Interviewer: The target is Ribonuclease PH, with this sequence: MKRTAVLRRLRRAARDAGVSYDVVELTNHTGVVVGGVRSTLGRHTEIDDVTVRKFFDQYATVLGKGWWR

The starting binder is a nanobody: QVQLVESGGGLVQTGDSLRLSCAASGRTFSTYRMGWFRQAPGKERELVAAIIANGRYTYYADFAKGRFTISRDNAKNMLYLRMSSLKPEDTAVYYCAAFKPDGSFKHAENAAYWGQGTQVTVSS

Predicted structure:
């Protein structure tokens, strides 16, 4: 999945859920804060599906379990 | 600012059904995650159910699963809780809440706005 598509899907889900969305560019990766939950995403153009699902699952406490399905 | 007003509480018998309503005033209702909490005498306020702003995801406390249904109507600025198979243990004041944009929807501390509450009493 394209990195830009991963971030766009997450931003849209945050807006639709009623939670905040913030991005902070760090030295080697992107920090992504959704509803106060922090995680990071690598800067590869393509991200494998297993990594994408793990990344999305980290926000379940603010977006809902399985929100990305 | 959001103002929340609950209605629909009352005295019912074990096994009855009841629908609670929460009327929100404010043009931004559709942007909030919403929840129902309850508080029995001498107990802390506890989550019953929560729903995200667009209504596509719902969460239920274990005691509510299979018996209670949360829903929202963003066009009418209404939040609902349908309660079925009521038990004396469900006796409490039920509160409507609008959540802050940060933090888990499971915790009362993350609510920005509260209604006044509506009493539900379930007799044996």
């Amino acid at each position: 999945m394209k990195r830009t598509a991963v971030l766009r899907r997450l931003r849209r889900a945050a807006r639709d859920a009623g939670v905040s969305y913030d991005v902070v560019e760090l030295t080697n990766h992107t920090g992504v804060v959704v509803g106060g939950v922090r995680s990071t995403l690598g800067r590869h153009t393509e991200i494998d599906d297993v990594t994408v699902r793990k990344f999305f699952d980290q926000y379940a406490t603010v977006l809902g379990k399985g929100w990305w399905r | 600012q959001v103002q929340l007003v609950e209605s629909g509480g009352g005295l019912v018998q074990t096994g009855d059904s009841l629908r609670l309503s929460c009327a929100a005033s404010g043009r931004t209702f559709s942007t909030y995650r919403m929840g129902w909490f309850r508080q029995a005498p001498g107990k802390e306020r506890e989550l019953v159910a929560a729903i995200i702003a667009n209504g596509r995801y719902t969460y239920y406390a274990d005691f509510a699963k299979g018996r209670f249904t949360i829903s929202r109507d963003n066009a009418k600025n209404m939040l609902y809780l349908r309660m079925s198979s009521l038990k004396p243990e469900d006796t409490a004041v039920y509160y409507c809440a609008a959540f802050k944009p940060d933090g888990s929807f499971k915790h009362a501390e993350n609510a920005a706005y509260w209604g006044q509450g509506t009493q539900v009493t379930v007799s044996s």

Where do they meet?

Designer: The structures and binding effects here all come from computation, not measurement. Numbering runs sequentially along each chain, with no antibody scheme. The site includes a target helix carrying Asp16 and Ala17, and loops around Val19, Gly35 and Val62.

The binder's CDR2 rests against the helix, with its Tyr57 reaching target Gly64 and Lys65. Arg33 in CDR1 lies against target Val19, while CDR3 spans target Val19, Ser20, Gly35, Gly36 and Val62.

Interviewer: What does P101A+G103I do?

Designer: It is predicted to be very harmful. Binder Pro101 and Gly103 originally make backbone hydrogen bonds to target Ser20 and Gly35, and the variant has no reliable placement. Isoleucine may crowd a close backbone approach, or alanine may loosen CDR3, but the effects can't be separated.

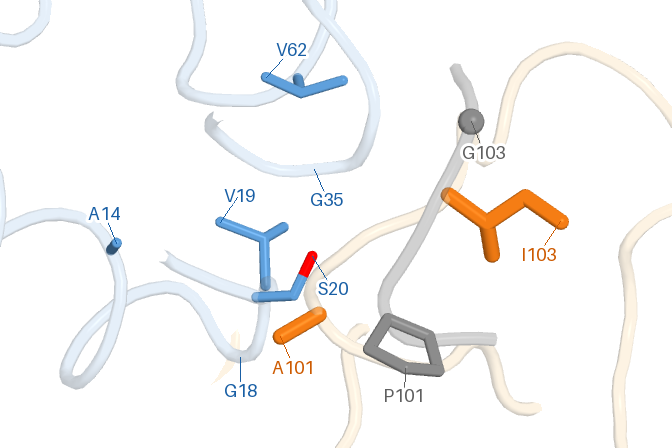
P101A+G103I overlaid on the earlier pose near target Val19, Ser20 and Gly35, with old side chains gray, new ones orange and target residues blue. Here and below, any dashes link polar atoms that lie close in one sampled model; the text follows the consensus of the predictions, so the two can differ.

Interviewer: And F105Y?

Designer: The calculation disfavors it. Phe105 in CDR3 sits against target Val62, whereas tyrosine only grazes target Thr61. The added hydroxyl apparently finds no partner in this setting, so the starting sequence remains the working design.

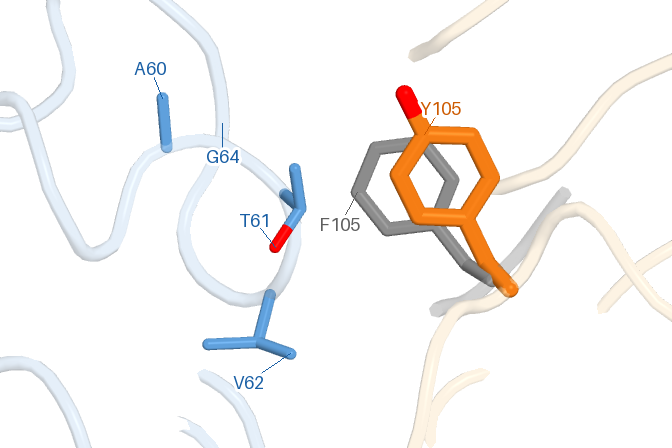
F105Y beside target Thr61 and Val62.

Interviewer: How does A53G+P101V fare?

Designer: It is expected to reduce affinity. Binder Ala53 has packing and a backbone hydrogen bond with target Ala17, but glycine hardly reaches the helix. Binder Val101 still meets target Val19 but loses the backbone bond to Ser20. New CDR2 contacts with target Leu63, Gly66 and Trp67 don't seem to compensate.

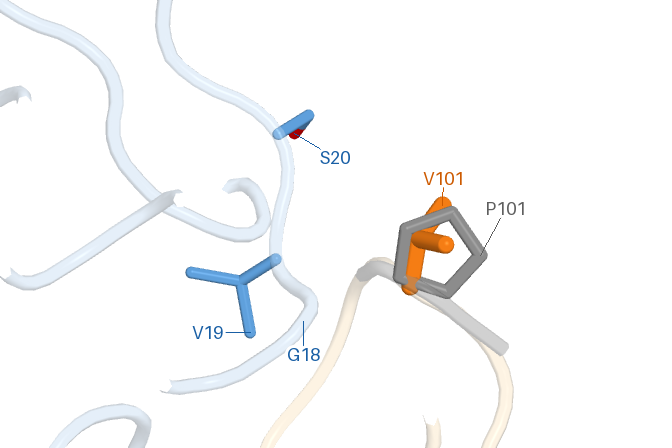
P101V near target Gly18, Val19 and Ser20.

Interviewer: What about I52A?

Designer: That is predicted to be harmful. The smaller CDR2 side chain still touches target Ala17, but contacts shift elsewhere. Binder Arg33 and Thr58 gain hydrogen bonds to the backbone of target Val62 and Lys65. Binder Tyr57 trades target Gly64 for Trp67, and binder Pro101 leaves target Val19. That mixture doesn't clearly explain the decline.

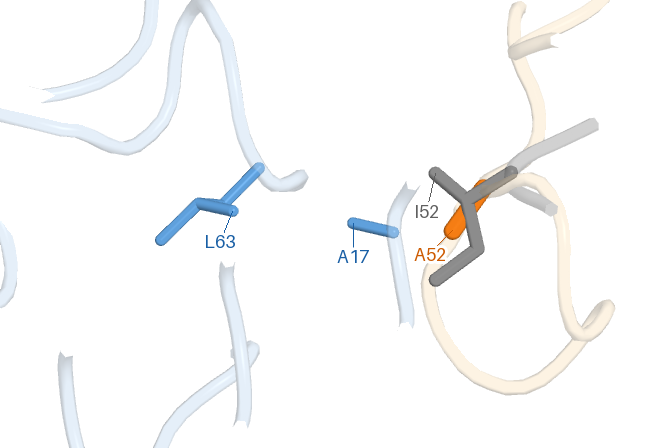
I52A with target Ala17 and Leu63.

Interviewer: What comes of P101R+F105Y?

Designer: The pair is predicted to be harmless, with no real gain, so it isn't kept. Binder Arg101 retains the backbone bond to target Ser20 without proline's packing on Val19, and binder Tyr105 lies against target Thr61 and Val62. Since F105Y alone is disfavored, arginine may be offsetting its cost.

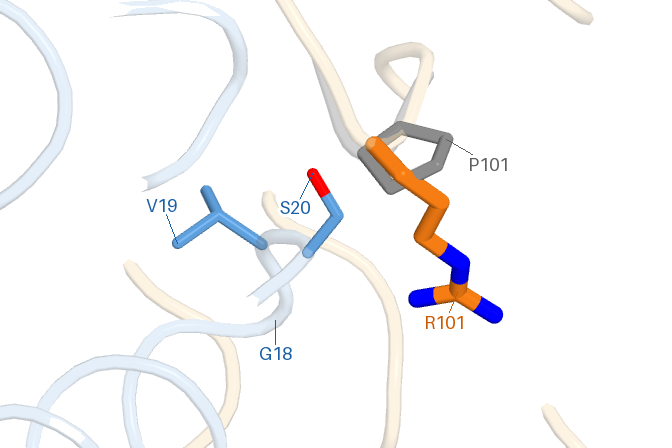
P101R beside target Gly18, Val19 and Ser20.

Interviewer: And I52A+F105Y?

Designer: This variant is expected to enhance affinity and becomes the working design. Where phenylalanine meets just target Val62, binder Tyr105 packs along Thr61, Val62 and Leu63 and hydrogen-bonds to the backbone of all three. Binder Arg33 also bonds to the Val62 backbone, and binder Tyr57 gains target Ala13 and Ala17 while leaving Gly64. Binder Pro101 loses its hold on target Val19 and Ser20.

Each edit is disfavored alone. Perhaps trimming position 52 lets the interface settle so that tyrosine's hydroxyl finds partners, repaying the cost of leaving water.

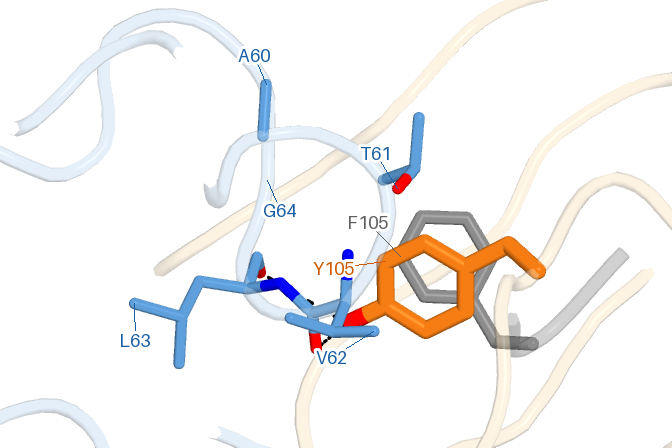
F105Y along the target loop from Ala60 to Gly64.

Interviewer: From there, what does A52S+A53G do?

Designer: It is strongly disfavored by the calculation. Both binder alanines contact target Ala17, and without them no dependable binding arrangement emerges. Serine adds polarity and glycine removes a methyl group, so either could spoil a snug nonpolar fit.

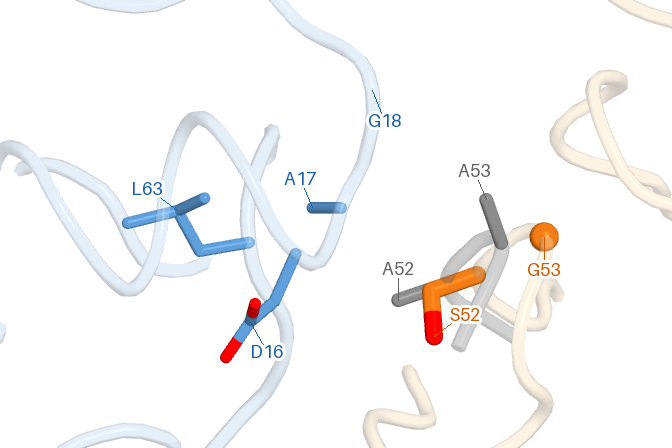
A52S+A53G near target Asp16, Ala17 and Leu63.

Interviewer: How about Y57L?

Designer: A large loss of affinity is expected. In the working design, binder Tyr57 bridges target Ala13 and Ala17 on the helix and Leu63 and Trp67 in the loop. With leucine, the nanobody's position becomes uncertain. Hydrophobicity alone seems insufficient, and the ring's reach and flat shape probably matter.

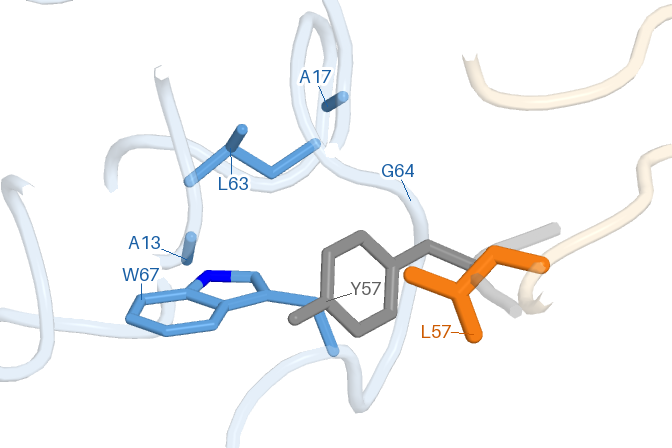
Y57L among target Ala13, Ala17, Leu63 and Trp67.

Interviewer: What happens with N54L+G103Q?

Designer: It is predicted to be very harmful. Binder Asn54 and Gly103 make backbone bonds to target Asp16 and Gly35, and the variant can't be placed with confidence. Asparagine and glycine both accommodate unusual backbone turns, which their replacements might resist, though neither edit is isolated.

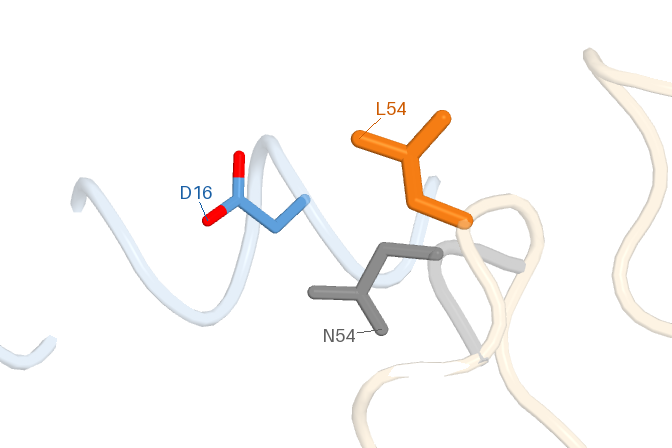
N54L beside target Asp16.

Interviewer: And A52S+Y57F?

Designer: The calculation strongly disfavors it. Binder Ala52 and Tyr57 share target Ala17, and no trustworthy pose survives their replacement. One hydroxyl is added and another removed. Both variants containing Ser52 fare badly, but each carries a second edit, so blame remains open.

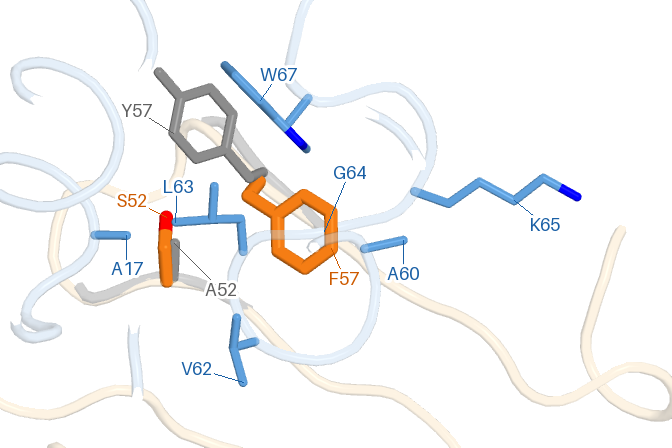
A52S+Y57F superimposed on the earlier pose, near target Ala17, Leu63 and Trp67.

Interviewer: What is the effect of R33L+Y105H?

Designer: It is expected to reduce affinity sharply. Binder Arg33 and Tyr105 both hydrogen-bond to the backbone of target Val62, and the variant has no clear docking position. Leucine's side chain can't donate such a bond, and histidine is shorter than tyrosine, so both links may fail.

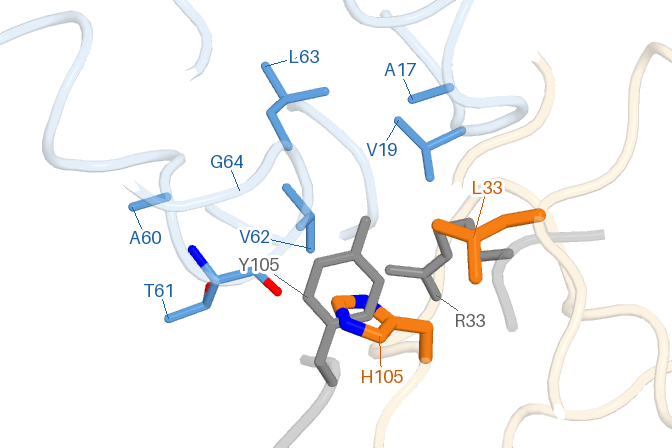
R33L+Y105H with target Val19, Thr61, Val62 and Leu63.

Interviewer: How does F99Y+K106E turn out?

Designer: It is predicted to be helpful, and both edits join the working design. Binder position 99 has no consistent target contact before or after, and position 106 only brushes target Thr61 either way. The contacts don't explain the gain. An effect on CDR3 shape or overall charge is possible.

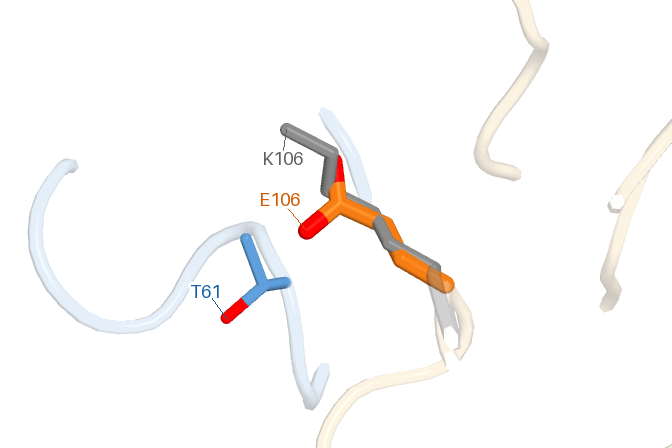
K106E near target Thr61.

Interviewer: What about Y57A+Y105S?

Designer: That is heavily disfavored by the calculation. The two binder tyrosines cover target Ala13, Ala17, Trp67 and the stretch from Thr61 to Leu63. Their small replacements yield no convincing complex, plausibly because so much packing surface disappears.

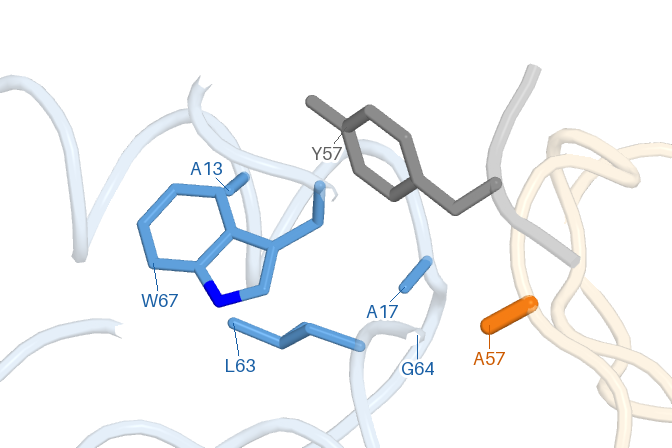
Y57A among target Ala13, Ala17, Leu63 and Trp67.

Interviewer: And D102Y+S104Y?

Designer: Affinity is expected to fall steeply. Binder Asp102 hydrogen-bonds to target Ser20 and rests against Gly35, while binder Ser104 skims target Thr61 and Val62. With tyrosines there, the binding mode is unresolved. The rings may be too bulky, or losing aspartate's bond may be the problem.

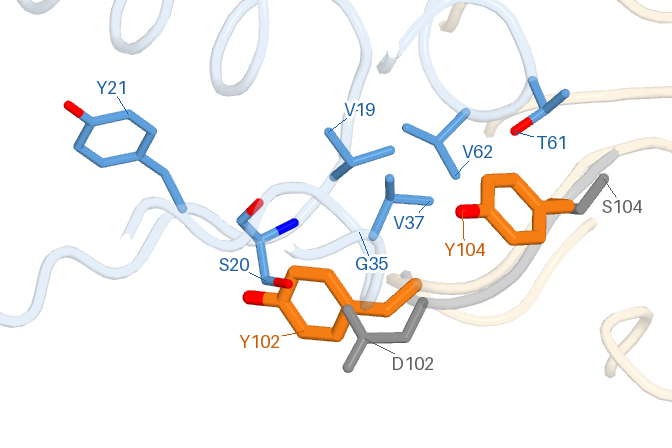
D102Y+S104Y overlaid on the earlier pose, near target Ser20, Gly35, Thr61 and Val62.

Interviewer: Where does R33H+Y57F lead?

Designer: It is predicted to be very harmful. Binder Arg33 normally links target Val19 and Val62, and binder Tyr57 bridges helix and loop, but this variant has no reliable placement. Histidine may lack arginine's reach. Phe57 again comes with another edit, so the value of tyrosine's hydroxyl is unsettled.

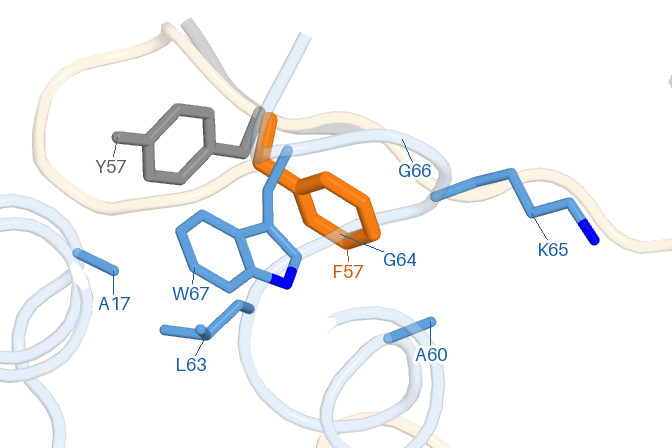
Y57F, with the variant set onto the earlier pose, near target Ala17, Leu63 and Trp67.

Interviewer: What does N54H+Y57W give?

Designer: The calculation disfavors it by a wide margin. Binder Trp57 keeps tyrosine's packing partners and adds a bond to the backbone of target Trp67, and binder Pro101 regains its bond to target Ser20. However, binder His54 touches target Asp16 without the old backbone bond, and binder Tyr105 loses its bond to target Val62. Those losses may matter, but the contacts hardly explain so large a drop.

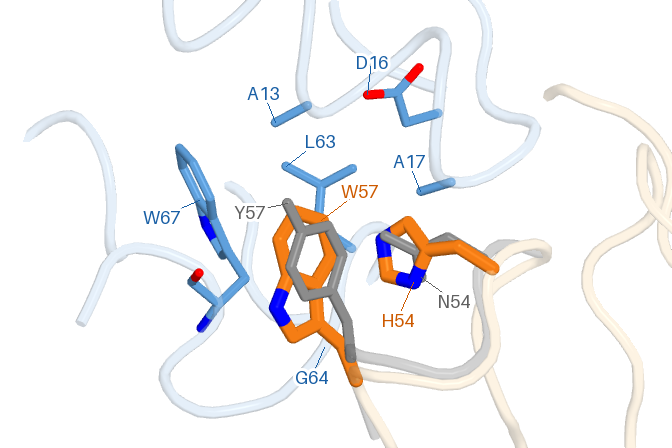
N54H+Y57W with target Ala13, Asp16, Ala17, Leu63 and Trp67.

Interviewer: And P101R by itself?

Designer: It is expected to enhance affinity and is carried forward. In the working design, binder Pro101 only grazes the target, whereas arginine packs against target Val19 and Ser20. Its long, flexible side chain probably recovers contact that proline can't make here. No salt bridge appears. The earlier Arg101 variant lacks this packing, so the fit seems to depend on the surrounding edits.

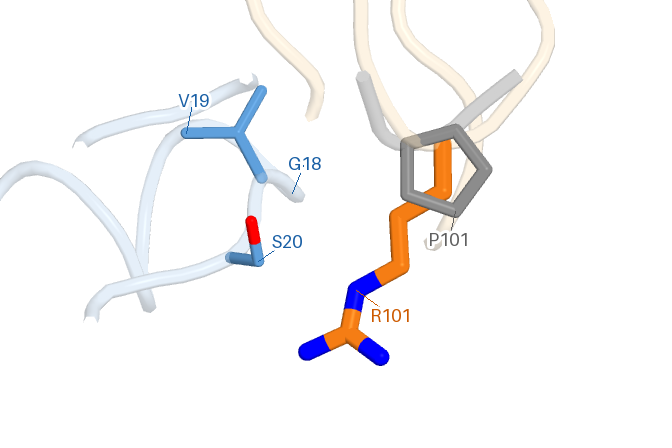
P101R alongside target Gly18, Val19 and Ser20.

Interviewer: Which design comes out best overall?

Designer: The one carrying I52A+F99Y+P101R+F105Y+K106E, which the calculation strongly favors over the start and models with a confident interface. Its sequence is: QVQLVESGGGLVQTGDSLRLSCAASGRTFSTYRMGWFRQAPGKERELVAAIAANGRYTYYADFAKGRFTISRDNAKNMLYLRMSSLKPEDTAVYYCAAYKRDGSYEHAENAAYWGQGTQVTVSS

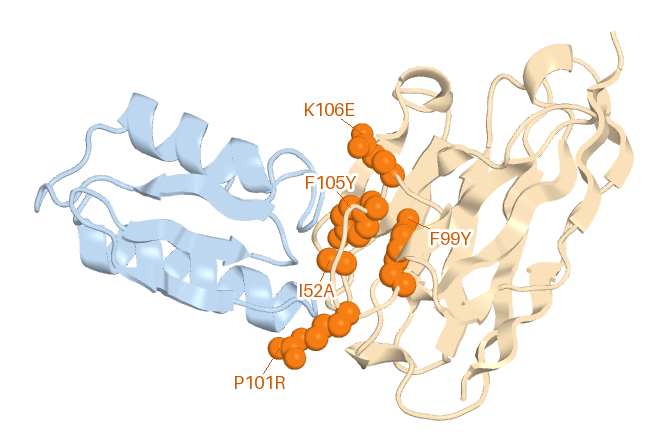
The whole final complex, with the target pale blue, the binder pale orange and side chains that differ from the start as orange spheres.

Interviewer: So what does this target want from a binder?

Designer: The predictions favor packing on its nonpolar patches, combined with hydrogen bonds to its backbone. Binder Tyr57 bridges the target helix and Leu63 and Trp67. Binder Tyr105 follows target Thr61 to Leu63 and is favored together with a small alanine at binder position 52. Binder Arg33 supplies a long hydrogen-bond donor for target Val62.

They also favor keeping binder Ala53, Asn54 and Gly103 for backbone pairing with target Ala17, Asp16 and Gly35, and binder Asp102 for bonding to target Ser20. With those in place, the long binder Arg101 suits target Val19 and Ser20. Binder Tyr99 and Glu106 are supported only as a pair.

The predictions argue against shrinking the two interface tyrosines, shortening Arg33, replacing the small CDR2 residues or adding bulk at positions 102 to 104, though most of those warnings rest on paired edits.